# Nanobody Side Chains at an Interface with Acyl-CoA Thioester Hydrolase

The target is acyl-CoA thioester hydrolase: MTSTAIPHSFPIGIDPADIDFMGHVNNASYLKWVQAAVISHWQRLAPADAVASHLWVALKHEITYRKPAFLDDEVIATVLLEKVQGARAFYETIIRRGEDVLAEVRSSWCCLDAETLRPARLTDSVIEHFYPPRD

The starting nanobody, numbered sequentially along its chain, is: EVQLVESGGGVVQPGGSLRLSCAASGFTISNQDMYWYRQAAGIERELIASIGDGNAILYVDSVKGRFTISRDNSENTMYLQMNSLRAEDTGLYYCAATLFTGGGIYDFYWGQGTLVTVSS

A model of the two together, with the target as the first chain:
Amino acid sequence: MTSTAIPHSFPIGIDPADIDFMGHVNNASYLKWVQAAVISHWQRLAPADAVASHLWVALKHEITYRKPAFLDDEVIATVLLEKVQGARAFYETIIRRGEDVLAEVRSSWCCLDAETLRPARLTDSVIEHFYPPRD
Amino acid sequence: EVQLVESGGGVVQPGGSLRLSCAASGFTISNQDMYWYRQAAGIERELIASIGDGNAILYVDSVKGRFTISRDNSENTMYLQMNSLRAEDTGLYYCAATLFTGGGIYDFYWGQGTLVTVSS
């Protein structure tokens, strides 16, 4: 097994409504970006039948804010799956403007069966889609 | 046919520098997620750097400040500038790319690897 999952980068759309009275993106808006990026990462890499049969609920986000973002910034989220434990997935997301790191985020999520809404363990065959093929 | 071809590996003393190249053919590298991985003897390949859409760059901690990933879209080539090389940087260096074919399907491509040896 490779030691690191495949990272992917996602552009972030900044809405004028995200701008606070200080002229910066509101800190709460970063949460929207992280959740959209993590869900997009899942949808891009997982098999279509797994995407159709599973839902995700965020359990925790730990966000460290490094620099402010502004309305005209070109912001990119880079998402990396850190590990899967049963029905739980752990992600790192880096929010960037060019070379500048704006925020560093670690998140945990619970996977649910889309029909029963109960926690569902991810199979090894699904998890493998998040890592480069061996050999 | 998609191909990734690394070059630029070699033998260098600690503290030295090397520049690796990854020439791509069969696709255009602009806005694609591309990666450098390395493999030391007896160890699985590990990600060391990535460059994605909007030139979003990620480095693992062990190479931050020493390595620089970049690409030249006009030459369809990705680069890794490696400075302040250490013995633990010795290994095979692979470039890689993810190509999405639509409908939630992607292909992952490896290059052949180029050997970097850091020794006095």

All structures and effects on binding described here are a model's predictions, not laboratory measurements.

## CDR1 and its neighbours at the target's N-terminus

Trial 1 combines the binder replacements D33F and G52S. D33 hydrogen-bonds to target H8 and the backbone of target S9, while G52 only grazes that serine. Predicted affinity falls, and the starting design remains the incumbent, the best so far. The model cannot place the variant reliably, but phenylalanine could not supply aspartate's hydrogen bonds.

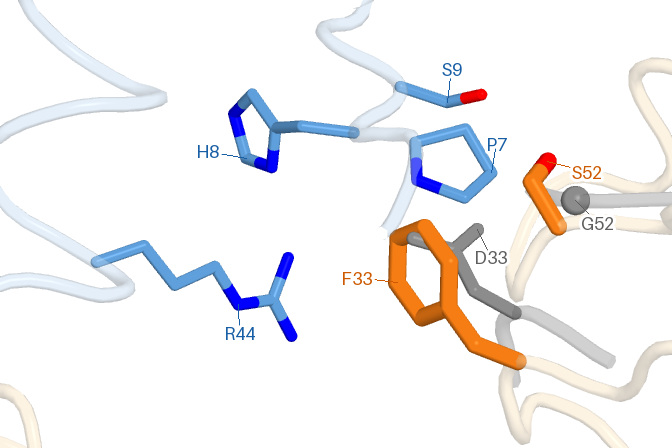
D33F and G52S near target P7, H8, S9 and R44, with old side chains gray, new ones orange and target residues blue. Only one of the repeated predictions is pictured each time, with dashes for its possible hydrogen bonds; only those that persist from model to model count as bonds in the text.

Trial 2 replaces two tyrosines through Y35G and Y106D. Y35 lies against target I6 and P7, and Y106 against target I6 and L45; they hydrogen-bond to the target backbone at P7 and H129, respectively. The variant ranks worse and has no dependable pose. Losing either ring may leave nonpolar surface uncovered.

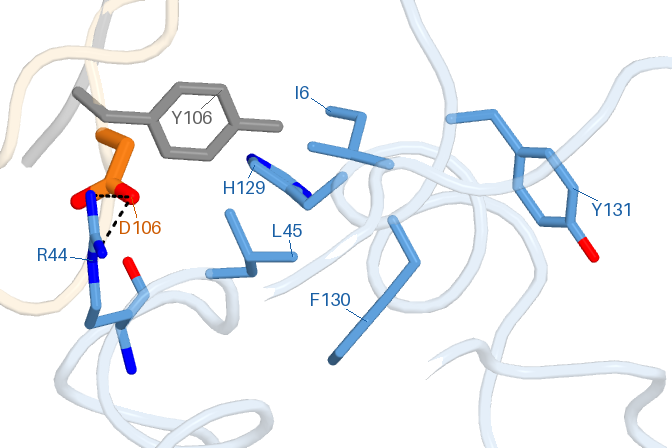
Y106D near target I6, R44, L45 and H129.

Trial 3 makes S50K in CDR2, where serine lightly brushes target P7. Predicted affinity falls sharply. The binding geometry is uncertain, though a long, charged lysine plausibly fits poorly beside the proline.

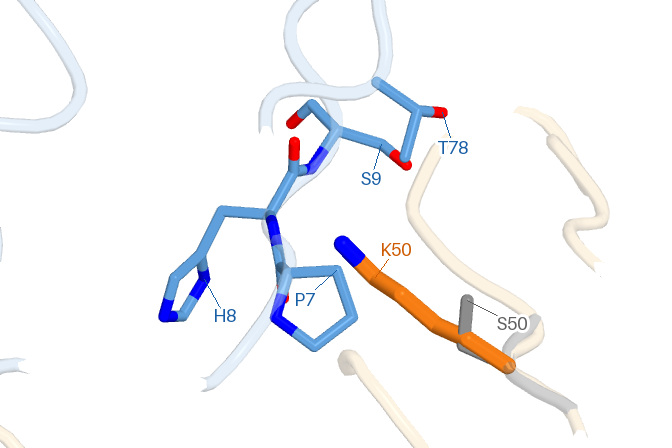
S50K, overlaid on the earlier design's pose, near target P7, H8, S9 and T78.

## Contacts along CDR2 and CDR3

Trial 4 introduces G104Y at a CDR3 glycine that scarcely reaches target R44. By the model, the variant is much less likely to bind. No reliable pose emerges; the loop may need glycine's small size or backbone freedom.

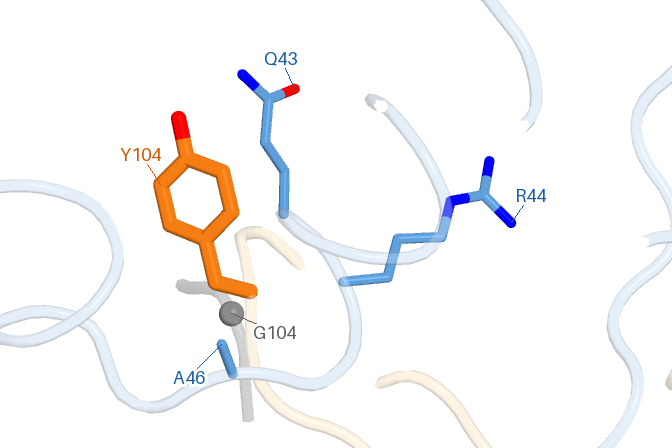
G104Y near target Q43, R44 and A46.

Trial 5 tests A56D in CDR2, where alanine's methyl group rests on target I76. The design ranks far worse, and its placement is unresolved. A likely reason is the cost of stripping water from a carboxylate beside a hydrocarbon side chain, perhaps compounded by crowding.

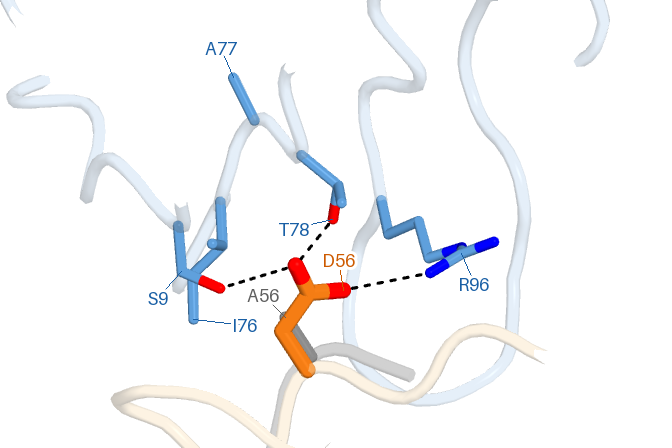
A56D near target I76, T78 and R96.

Trial 6 pairs A56L with G104A, altering the contact with target I76 and the marginal one with target R44. Predicted affinity drops steeply, with no trustworthy pose. Leucine may be too large, or alanine may strain CDR3; the pair does not separate these possibilities.

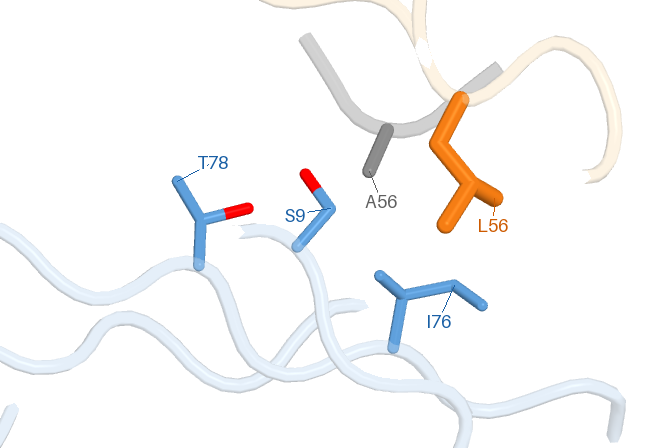
A56L near target S9, I76 and T78.

Trial 7 makes T98H and F108M in CDR3. T98 touches target H8, and the F108 ring meets target I6, P132 and P133. The variant ranks worse. Its contacts cannot be read with confidence, and either replacement could be responsible.

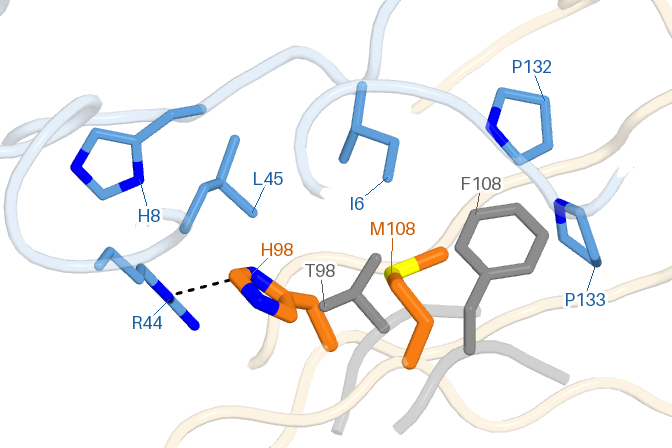
T98H and F108M near target I6, H8, P132 and P133.

Trial 8 takes T98H alone, again replacing the threonine against target H8. Predicted affinity is essentially unchanged, so the incumbent stays. Histidine hydrogen-bonds to target H8 and packs against it and target L45, while binder L58 gains contact with target P7. Extra contacts thus need not improve a design. The result also implicates F108M in trial 7, alone or in combination, perhaps because a flat ring suits the target's prolines better than flexible methionine.

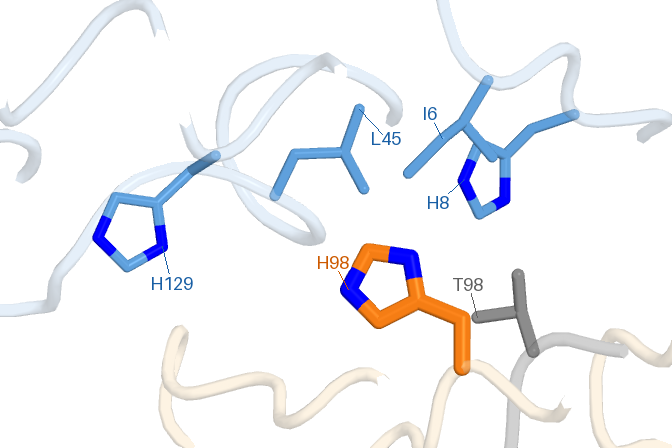
T98H near target I6, H8, L45 and H129.

Trial 9 makes I57T, at a residue whose backbone hydrogen-bonds to target R96. The variant ranks better and becomes the incumbent. Yet T57 only skims that arginine, so the contacts do not explain the gain.

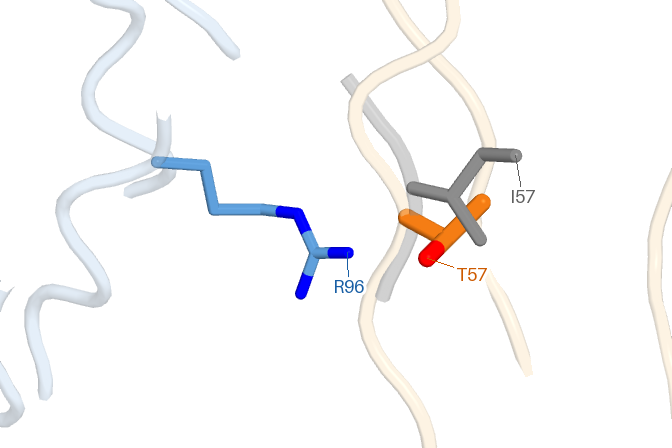
I57T beside target R96.

## CDR1 against target residues 6 to 9

Trial 10 combines D33L and Y35W. In the incumbent, D33 touches target H8 and hydrogen-bonds to it and the target's S9 backbone; Y35 covers target I6 and P7 and bonds to the latter's backbone. Predicted affinity falls greatly, and the model finds no convincing arrangement. Leucine lacks a polar side chain and tryptophan lacks tyrosine's hydroxyl, so lost hydrogen bonds are a plausible cause.

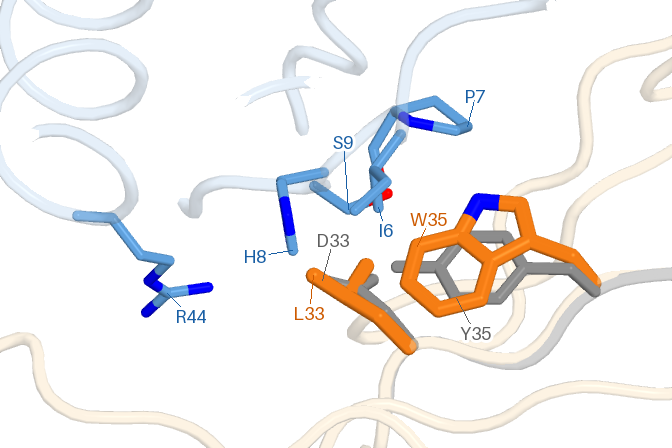
D33L and Y35W, overlaid on the earlier design's pose, near target I6, P7, H8 and S9.

Trial 11 replaces the same residues, with the same partners, through D33I and Y35F. The variant ranks far worse, again without a reliable pose. Phenylalanine preserves the ring, suggesting that nonpolar bulk cannot substitute for this pair's polar groups, although neither position is tested alone.

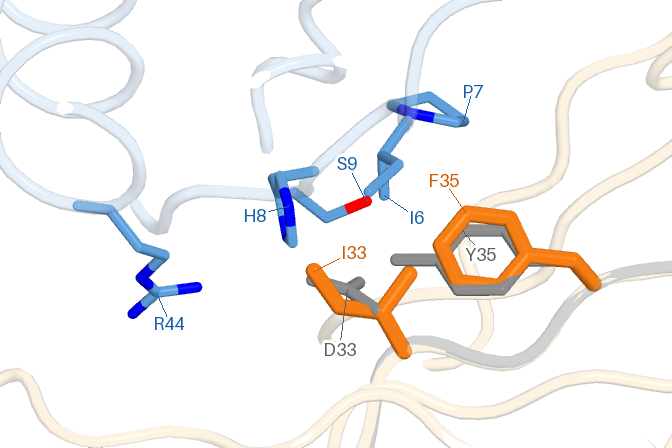
D33I and Y35F, overlaid on the earlier design's pose, near target I6, P7, H8 and S9.

## The target's strands around P11 and I76

Trial 12 joins D53F with I105G. D53 makes only glancing contact with target S9, P11 and I76, as I105 does with target R44. Predicted affinity rises, and both replacements enter the incumbent. F53 now packs against target P11 and I76, while G105 stays peripheral. Covering this nonpolar patch probably helps, though the glycine may also contribute.

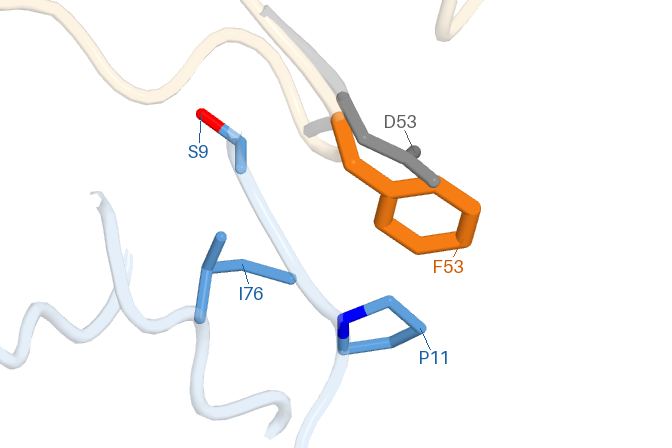
D53F near target S9, P11 and I76.

Trial 13 makes F53P and L58Y, replacing the ring on target P11 and I76 and the leucine on target T78. The model judges binding less likely. P53 hardly reaches the target, Y58 shifts to target L80, binder D33 gains packing against target S9, and binder E44 loses it against target T2. Uncovering the patch could explain the decline, but Y58 may share responsibility.

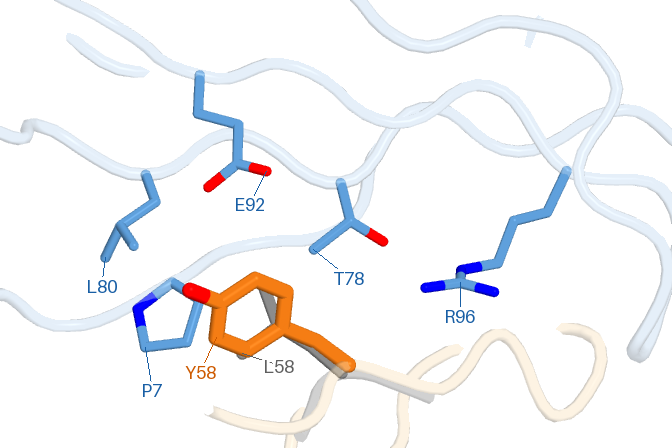
L58Y near target P7, T78, L80 and R96.

Trial 14 makes F53G alone, removing the side chain that covers target P11 and I76. It ranks worse. Glycine merely brushes target S9 and I76; binder D33 and F100 lose their contacts with target H8, although binder S50 settles against target P7. A substantial nonpolar side chain at 53 appears to help seat the nanobody.

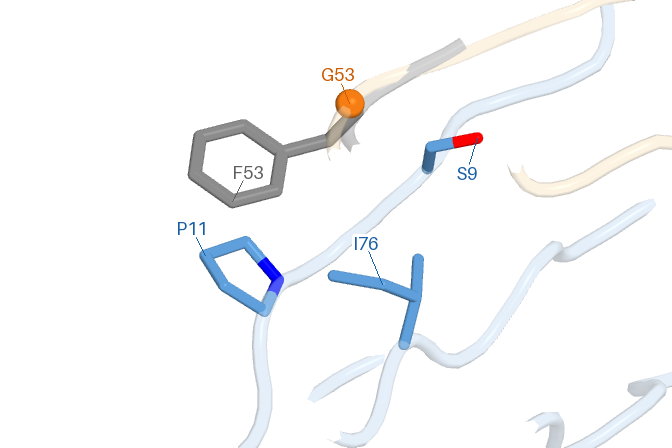
F53G near target S9, P11 and I76.

Trial 15 combines F53L and Y106L. F53 rests on target P11 and I76; Y106 meets target I6 and L45 and bonds to the target's H129 backbone. Predicted affinity rises, making this the incumbent. L53 packs across target S9, F10, P11 and I76, and its backbone hydrogen-bonds to that serine. L106 lies against target R44, binder T57 gains a hydrogen bond to target R96, and binder F100 leaves target H8 and L45. Leucine may fit the strands more closely than phenylalanine, but neither replacement earns separate credit.

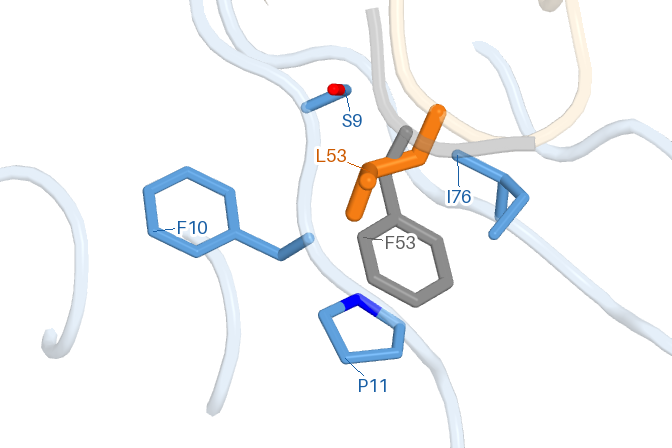
F53L near target S9, F10, P11 and I76.

Trial 16 introduces A56Y at the alanine touching target I76. The variant ranks far worse and is set aside. Y56 instead leans on target R96, and binder T57 loses its hydrogen bonds to that arginine. Together with the aspartate and leucine variants, this suggests little room at position 56.

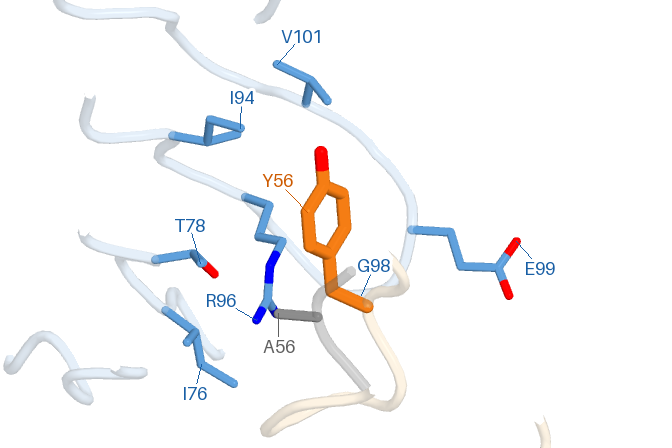
A56Y near target I76, T78, I94 and R96.

## The interface as a whole

The best design comes from trial 15. It carries D53L, I57T, I105G and Y106L, has a confidently predicted interface, and ranks far better than the start.

Its sequence is: EVQLVESGGGVVQPGGSLRLSCAASGFTISNQDMYWYRQAAGIERELIASIGLGNATLYVDSVKGRFTISRDNSENTMYLQMNSLRAEDTGLYYCAATLFTGGGGLDFYWGQGTLVTVSS

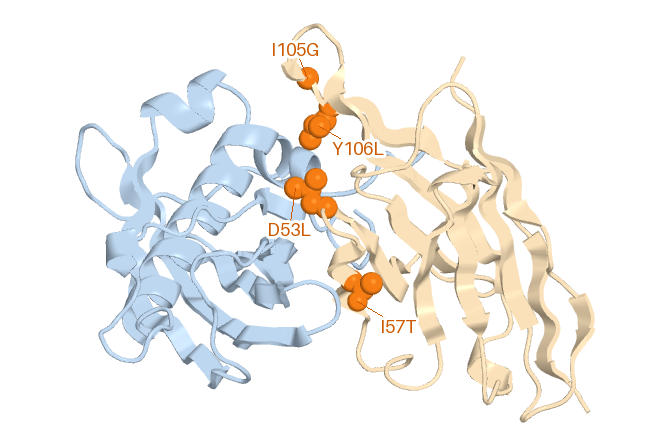
The whole final complex, with the target pale blue, the binder pale orange and side chains that differ from the start as orange spheres.

The predictions favor a binder that combines hydrogen bonds along the target's N-terminal segment with well-fitted nonpolar packing. Binder D33 and Y35 supply polar groups to the target backbone at S9 and P7. In CDR2, the favored pattern is leucine or phenylalanine at 53 over target P11 and I76, a small alanine at 56, threonine at 57 beside target R96, and leucine at 58 on target T78 and L80. The binder's aromatic Y37, F108 and W110 gather around target P132, though only F108 is varied, and binder F100 and L106 meet target R44.

The predictions disfavor larger or charged residues at binder position 56, lysine at 50, tyrosine at 104 and glycine at 53. On the evidence of paired replacements, they also favor keeping the F108 ring and the hydrogen-bonding groups of D33 and Y35.